The target is a CULT domain-containing protein from Percomorphaceae.

Target sequence: LLLCRACGHELAVGTDIHFVPSRLALSSRNDTQVGGRRVNVQLFENPHGHQFEVITFRKADVTQHWPADKHFSWFPGFSWTVATCPRCKTHLWAFQPSNWPDTITKTKFEASEHTFLALITHRLLREDFASSLLMTPKSFTS

Starting minibinder sequence: MSEERKIELKRQLLRKIHAFLMGGEELSDEKMQRALVELVRENPGLSDEEIRVMARELYSIFRPDDEEEFERFFREVMRRLGQ

Computed backbone of the complex, before any changes:
Amino acid sequence: LLLCRACGHELAVGTDIHFVPSRLALSSRNDTQVGGRRVNVQLFENPHGHQFEVITFRKADVTQHWPADKHFSWFPGFSWTVATCPRCKTHLWAFQPSNWPDTITKTKFEASEHTFLALITHRLLREDFASSLLMTPKSFTS
Amino acid sequence: MSEERKIELKRQLLRKIHAFLMGGEELSDEKMQRALVELVRENPGLSDEEIRVMARELYSIFRPDDEEEFERFFREVMRRLGQ
Repeated sequence: LLLCRACGHELAVGTDIHFVPSRLALSSRNDTQVGGRRVNVQLFENPHGHQFEVITFRKADVTQHWPADKHFSWFPGFSWTVATCPRCKTHLWAFQPSNWPDTITKTKFEASEHTFLALITHRLLREDFASSLLMTPKSFTS
Repeated sequence: MSEERKIELKRQLLRKIHAFLMGGEELSDEKMQRALVELVRENPGLSDEEIRVMARELYSIFRPDDEEEFERFFREVMRRLGQ
């Protein structure tokens, strides 16, 4: 069970996890467990050099803020949206990706078997706590 | 303002705050206001009401509904744009 780190809202369970490999990932590891299941965690770097660990899901209980945008997508051929916790509206660092064009509705997205969500692990809390300290993103230099 | 233009402006806004979201820093009101100021300067001809619409679009993503706090937020955007 994966929770919103800020408010404890239930976001996803281990069976919602769905590995979508990306050629843009710097590395991938499978030593993390969620609910007793091994999961693949992919490392990405944004254009400013900050690194983020990501888990991909078939679904998660988040609010996506449309439209999507294709710039800086970590999954080639897909767009991304801002995602927030539906309970407390804290941002989840879920920038990547919708796997559909920027005009898709949430309903069509969820009805398709080809959709996935990528969430940044820094804002997630695993119920058994061990994996919540996976990675701290590098600071943005200003 | 047409729905098409509103959607495009929202896409530009979300792109501007992308770096703040990925930089590990909290998304402050000041950073959102800075993004709005940049949007307006890059899109001359927006009316005050159109700017308010875009400000509410951005604010409502990350903040609870609170008309007094939104008005304070919006007033600061307008101050930065030229008083």

All structures and binding effects here are computed predictions that still await testing at the bench.

Round 1 pairs the binder edits Leu21Met and Ile61Asn, and the variant underperforms the starting design in silico. Originally, Leu21 in binder helix 1 rests against target His91, and Ile61 in helix 3 against target His65. The variant cannot be placed reliably on the target, so its contacts are unknown. Trading branched hydrophobic side chains for a flexible one and a polar one may loosen both spots.

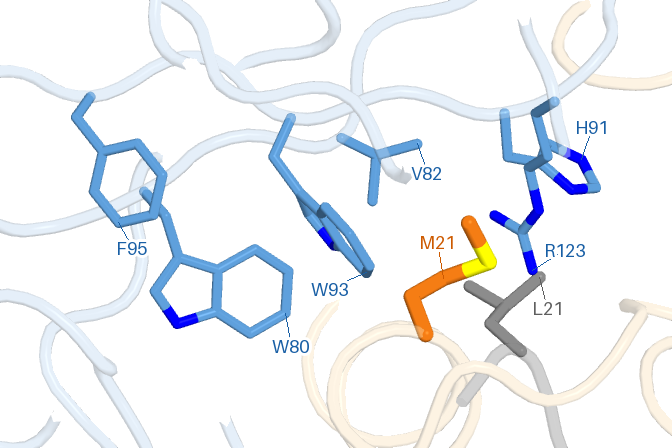
Leu21Met near target Trp80, Val82, His91 and Trp93, with the old side chain gray, the new one orange and target residues blue. Each close-up shows one of several predicted models, with close polar atoms joined by dashes; the text goes by what most predictions agree on, which may be fewer bonds.

Round 2 combines Lys10Tyr, Gly23Phe and Ile61Gly, and heavily underperforms the parent sequence, meaning the best design so far. In the parent, binder Lys10 hydrogen-bonds to the backbone of target Trp66, while Gly23 grazes target Asn46, Phe52 and Trp93. No dependable binding mode emerges for the variant. Crowding at position 23 and the missing side chain at 61 are both plausible causes.

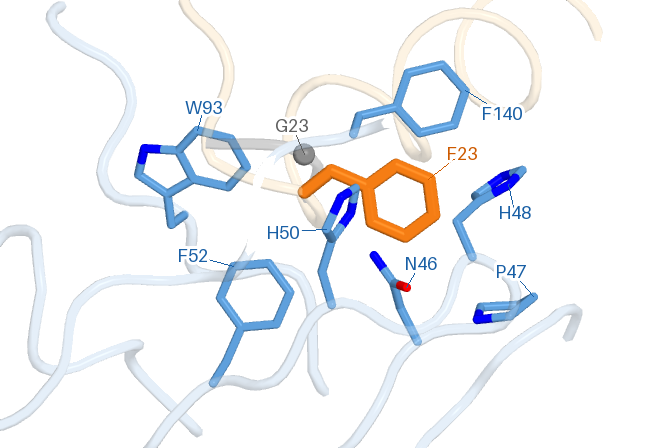
Gly23Phe, overlaid on the parent's pose, near target Asn46, His48, Phe52 and Trp93.

With Phe20Leu and Gly24Phe, round 3 comes out level with the parent sequence. Neither position holds a steady target contact before or after, which may explain the tolerance. Elsewhere, binder Glu25 gains a hydrogen bond to target His122, and binder Phe62 loses touch with target His91. The edits are not kept.

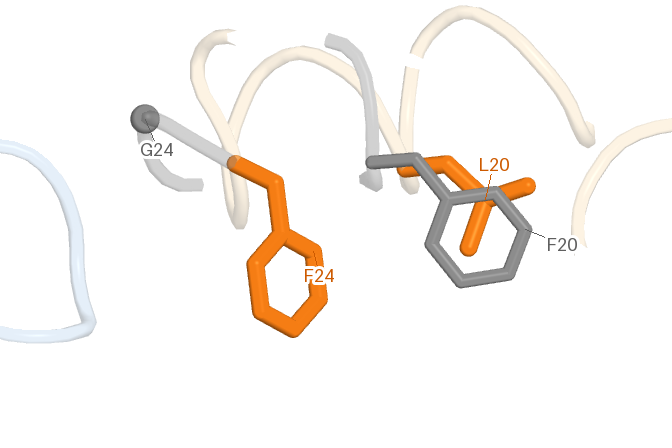
Gly24Phe and Phe20Leu, with the old binder overlaid on the new pose.

Met22Ile, in round 4, makes no appreciable difference in silico. Binder Met22 lies against target Asn46, Trp74 and Phe95, and its backbone hydrogen-bonds to Asn46. Isoleucine keeps the packing with Asn46 and Trp74 but gives up the rest, suggesting that another hydrophobic side chain of similar size can suffice. Methionine stays.

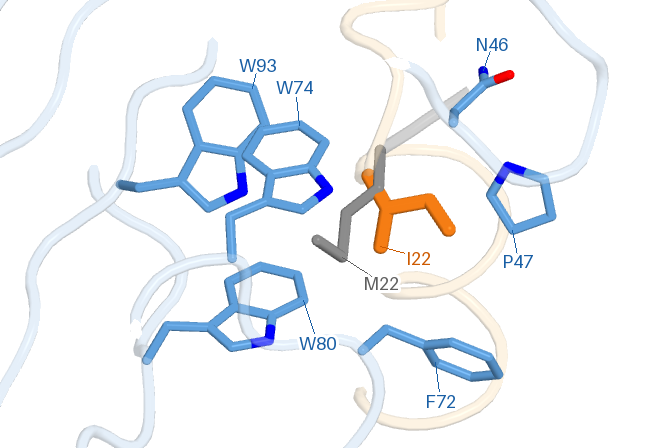
Met22Ile among target Asn46, Phe72, Trp74 and Trp80, with the old binder overlaid on the new pose.

Round 5 tries Leu21Phe, which performs on a par with the parent sequence. The side chain exchanges its contact with target His91 for target Phe52 and Trp93. One set of aromatic neighbors apparently compensates for the other, and the starting design remains the parent.

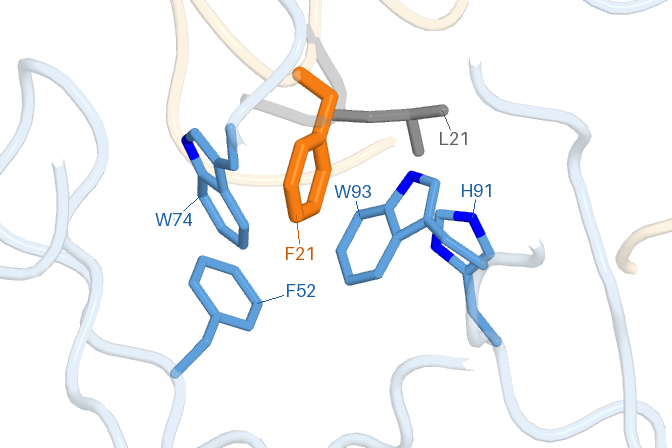
Leu21Phe near target Phe52, His91 and Trp93, with the old binder overlaid on the new pose.

In round 6, Ile7Val, Lys10Pro and Leu21Ala together underperform in silico. The parent's Ile7 and Lys10 both meet target Pro67, and its Leu21 meets target His91, whereas the variant's placement is too uncertain to read. Valine and alanine offer less hydrophobic surface, and proline may distort helix 1 at this point, but their effects cannot be separated.

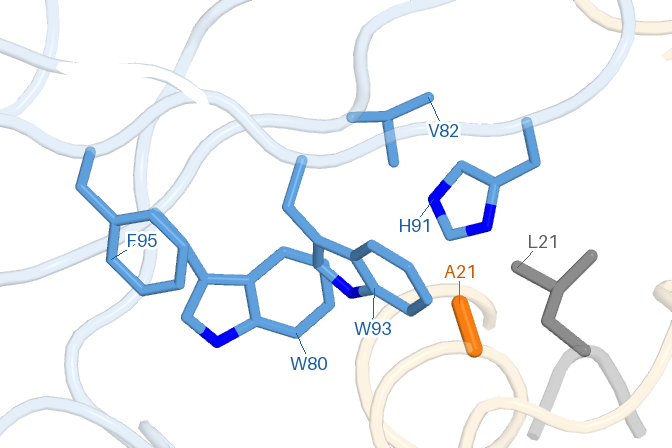
Leu21Ala near target Trp80, Val82, His91 and Trp93.

Round 7, Arg15Ile with Ile61Arg, underperforms by a wide margin. Binder Arg15 forms a salt bridge with target Asp69 and a hydrogen bond with target His71, neither of which an isoleucine side chain can make. Arginine at 61 puts a long, charged group where isoleucine fits against target His65. Either edit could be costly, though there is no trustworthy model of the variant complex to show it.

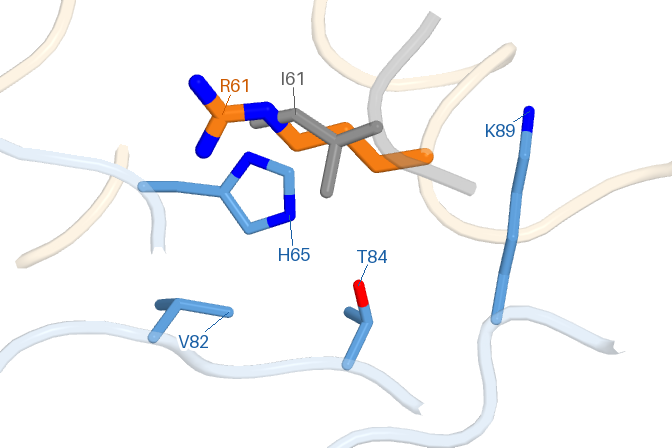
Ile61Arg near target His65, Val82, Thr84 and Lys89.

Round 8 brings Ile7Leu, Ala19Pro and Lys31Gln, and outperforms the parent sequence in silico. Leu7 touches target Pro67 just as isoleucine does. Ala19 only brushes target His48, Pro19 has no steady partner in this model, and position 31 in helix 2 has none either way. The contacts do not explain the gain. All three edits are carried forward.

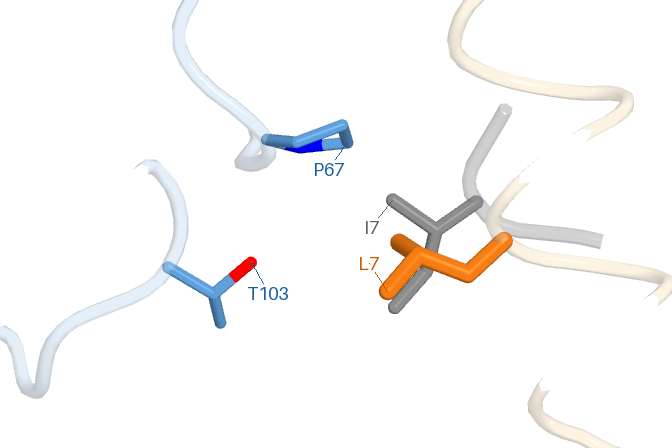
Ile7Leu beside target Pro67 and Thr103.

His18Arg, the sole edit of round 9, outperforms the new parent. In helix 1, histidine contacts target Phe72 and Trp80 and hydrogen-bonds to the backbone of target His71 and Phe72. Arginine instead bonds to the backbone of target Pro67 and Trp80, and lies along Asp69 and Trp80. A long, positive side chain probably suits this pairing of an acid and an aromatic ring. Arg18 joins the parent sequence.

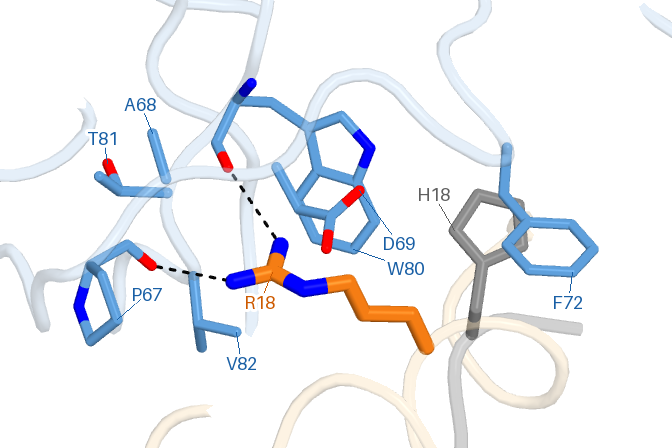
His18Arg among target Pro67, Asp69, Phe72 and Trp80.

Round 10 applies Gly23Asn, Glu26Asp and Ile61Leu, and the result greatly underperforms in silico. In the binder's loop, the shorter Asp26 loses the salt bridge that glutamate makes with target Arg123. Asn23 still hydrogen-bonds to target Asn46, while Leu61 shifts from target His65 to Trp66 and Val82. Binder Arg18 also loses its contact with target Asp69 and its bond to Pro67, so the damage may be spread over several sites.

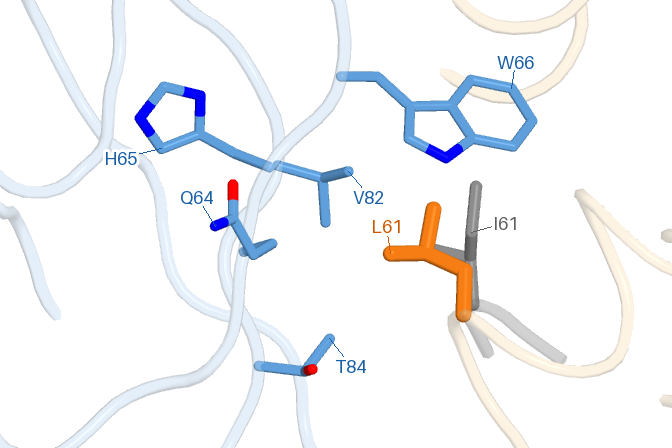
Ile61Leu near target His65, Trp66 and Val82.

In round 11, Leu7Tyr alone underperforms the parent sequence severely. Leucine only skims target Pro67 in the current parent, whereas tyrosine sits against it and hydrogen-bonds to target Thr103. Farther along helix 1, however, binder Leu21 and Met22 lose their backbone hydrogen bonds to target Trp93 and Trp74, respectively. The larger ring may win local contacts by unseating the other end of the helix.

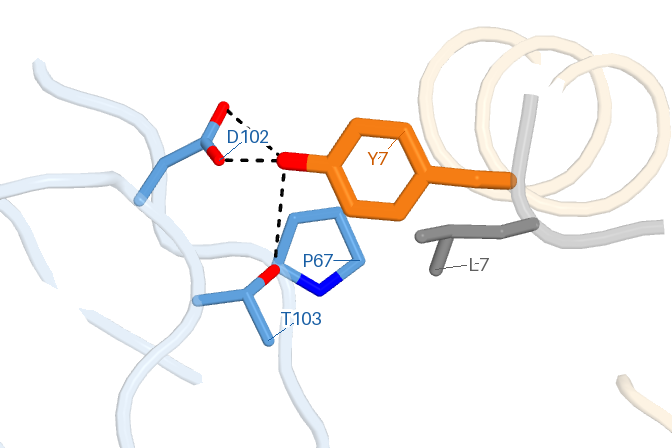
Leu7Tyr beside target Pro67, Asp102 and Thr103.

Leu21His, Glu26Thr and Arg63Leu make up round 12, which underperforms in silico. His21 stays against target Trp80 and adds hydrogen bonding to target His91, and the backbone of Leu63 bonds to target Lys89. Meanwhile, the salt bridges from binder Glu26 to target Arg123 and from binder Arg15 to target Asp69 disappear. The new polar contacts seem not to repay these and other losses.

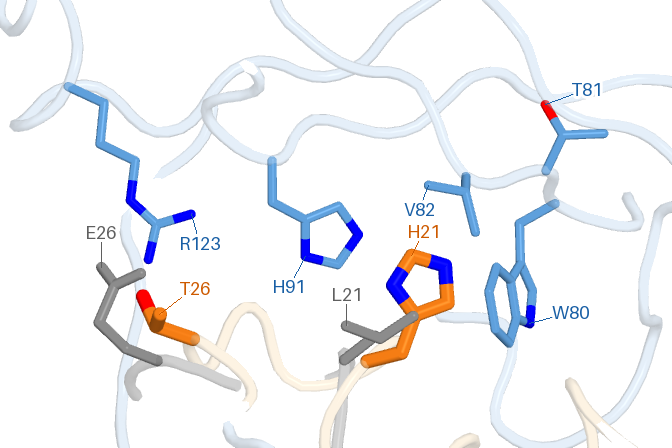
Leu21His and Glu26Thr with target Trp80, Val82, His91 and Arg123.

Round 13 introduces Arg11Ala, Pro19Ser and Leu21Val, and strongly underperforms the parent sequence. Ala11 still touches target Pro67 but cannot keep arginine's salt bridge to target Asp102. Ser19 preserves the contact that proline now makes with target Phe72, while the shorter Val21 reaches target Trp80 but no longer His91. Lost charge pairing and thinner packing are likely contributors, although neither is tested alone.

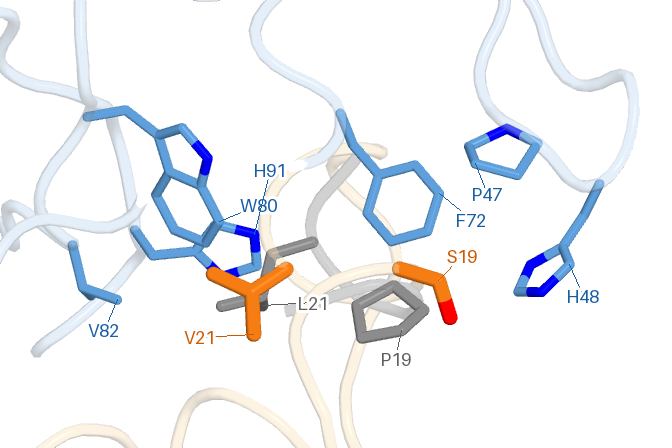
Leu21Val and Pro19Ser near target Phe72, Trp80 and His91.

In round 14, Ile17Leu with Phe62Tyr outperforms the parent sequence in silico. Position 17 has no lasting target contact in either form. In helix 3, Tyr62 retains phenylalanine's contacts with target Val82 and His91, adds Thr84, and hydrogen-bonds to His91. The added hydroxyl is an attractive explanation, but Leu17 could help indirectly. The gain comes even though binder Arg15 loses its salt bridge to target Asp69 and Arg18 its bonds to the target backbone. Both edits are kept.

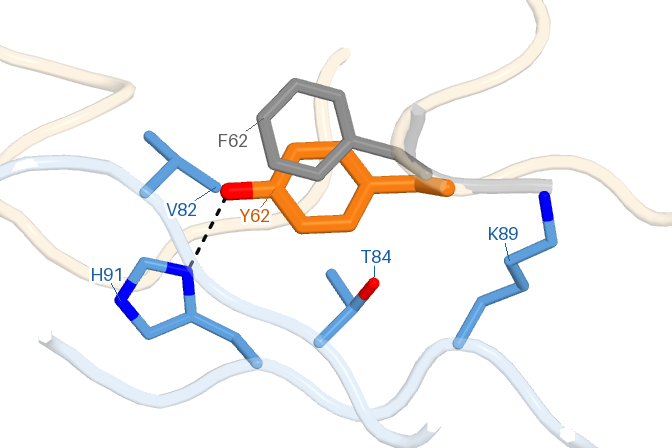
Phe62Tyr among target Val82, Thr84, Lys89 and His91.

Round 15 combines Leu14Lys and Leu21Trp, and underperforms the updated parent by a large margin. Binder Leu14 nestles among target Pro67, Asp69 and Trp80, where lysine finds hydrogen bonds to the target backbone. Trp21 extends beyond target Trp80 and Val82 to Trp66 and His91, but binder Tyr62 loses contact with Val82. Burying a charge or crowding Tyr62 may cost more than the new contacts return.

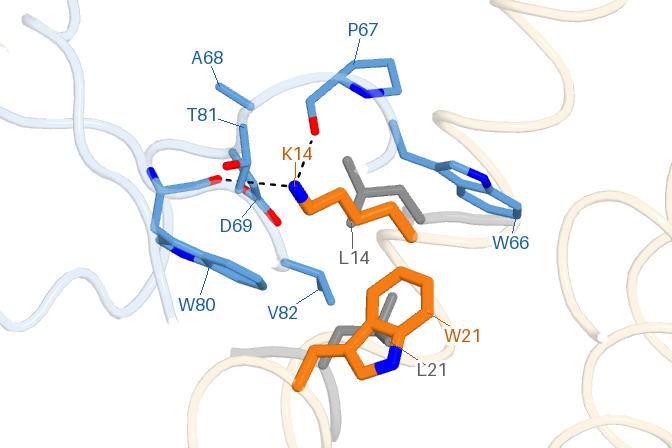
Leu14Lys and Leu21Trp with target Trp66, Pro67, Asp69, Trp80 and Val82.

With Leu21Tyr and Ile61Thr, round 16 underperforms sharply in silico. Tyr21 keeps leucine's partners, target Trp80 and Val82, while the smaller Thr61 holds target His65 but lets go of Trp66. Binder Tyr62 loses its contacts with target Thr84 and His91, including the hydrogen bond. Either edit might be disturbing how helix 3 sits on the target's strands.

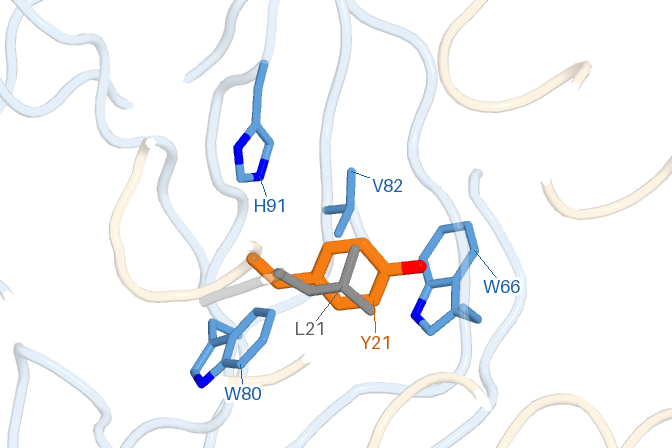
Leu21Tyr near target Trp66, Trp80, Val82 and His91.

Round 17 makes the single edit Arg18Gln, which greatly underperforms the parent sequence. In this parent, Arg18 forms a salt bridge with target Asp69 and also lies against target His71, Phe72 and Trp80. Glutamine retains only Phe72 and Trp80, and binder Gly23 loses its backbone bond to target Asn46. Since histidine also misses Asp69, arginine's reach and charge appear to be what matters here.

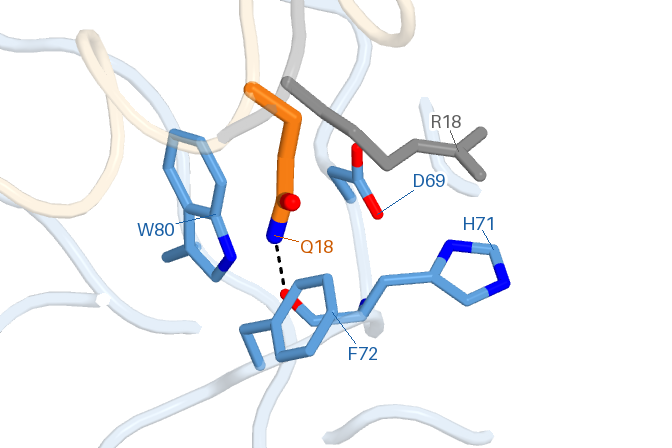
Arg18Gln among target Asp69, His71, Phe72 and Trp80.

Leu13Tyr, in round 18, heavily underperforms in silico. From helix 1, leucine leans on target Trp66, whereas tyrosine finds no stable contact with the target. Binder Pro19 also parts from target Phe72. The bulkier, more polar ring probably cannot occupy leucine's place beside the tryptophan.

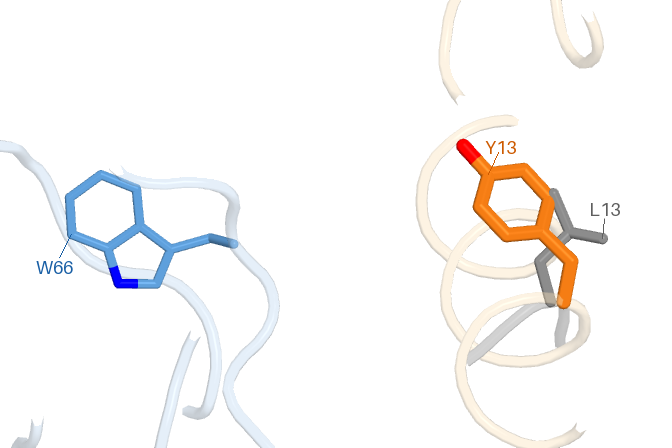
Leu13Tyr beside target Trp66.

The best design overall is the one from round 14, carrying Ile7Leu, Ile17Leu, His18Arg, Ala19Pro, Lys31Gln and Phe62Tyr. It far outperforms the starting design in silico, and its interface is predicted with confidence.

Final sequence: MSEERKLELKRQLLRKLRPFLMGGEELSDEQMQRALVELVRENPGLSDEEIRVMARELYSIYRPDDEEEFERFFREVMRRLGQ

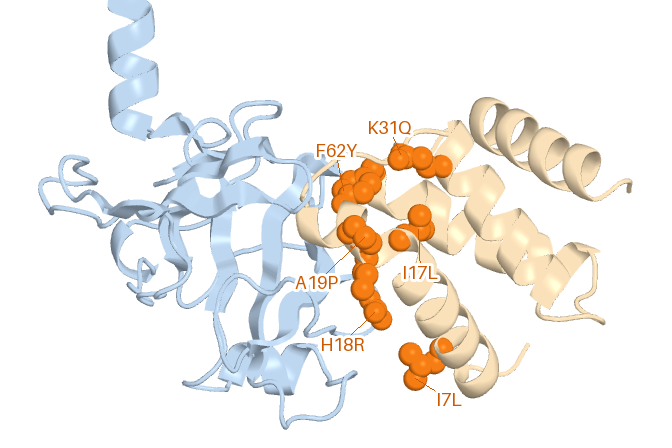
The whole final complex, with the target pale blue, the binder pale orange and side chains that differ from the start as orange spheres.

The predictions favor a binder whose helix 1 lays moderately sized hydrophobic side chains on the target's rings and pairs arginines with its acids. The clearest preference is for arginine at binder position 18, spanning target Asp69 and Trp80. Binder Arg11 pairs with target Asp102, though its value is never isolated. Leucine is strongly preferred to tyrosine at binder positions 7 and 13, beside target Pro67 and Trp66, respectively. Binder Leu14, Leu21 and Met22 cover target Trp80, and in the starting design phenylalanine at 21 or isoleucine at 22 does about as well.

In helix 3, the models favor hydrophobic Ile61 against target His65 and Trp66, and Tyr62 offering a ring and a hydrogen bond to target His91. Every variant that replaces Ile61 underperforms, although each carries other edits too. Similar grouped evidence argues against a charge at binder position 14, against small, polar or very bulky residues at 21, and against replacing Gly23 or shortening Glu26. Extra local contacts are a poor guide to predicted binding when they come at the expense of contacts elsewhere along the two helices.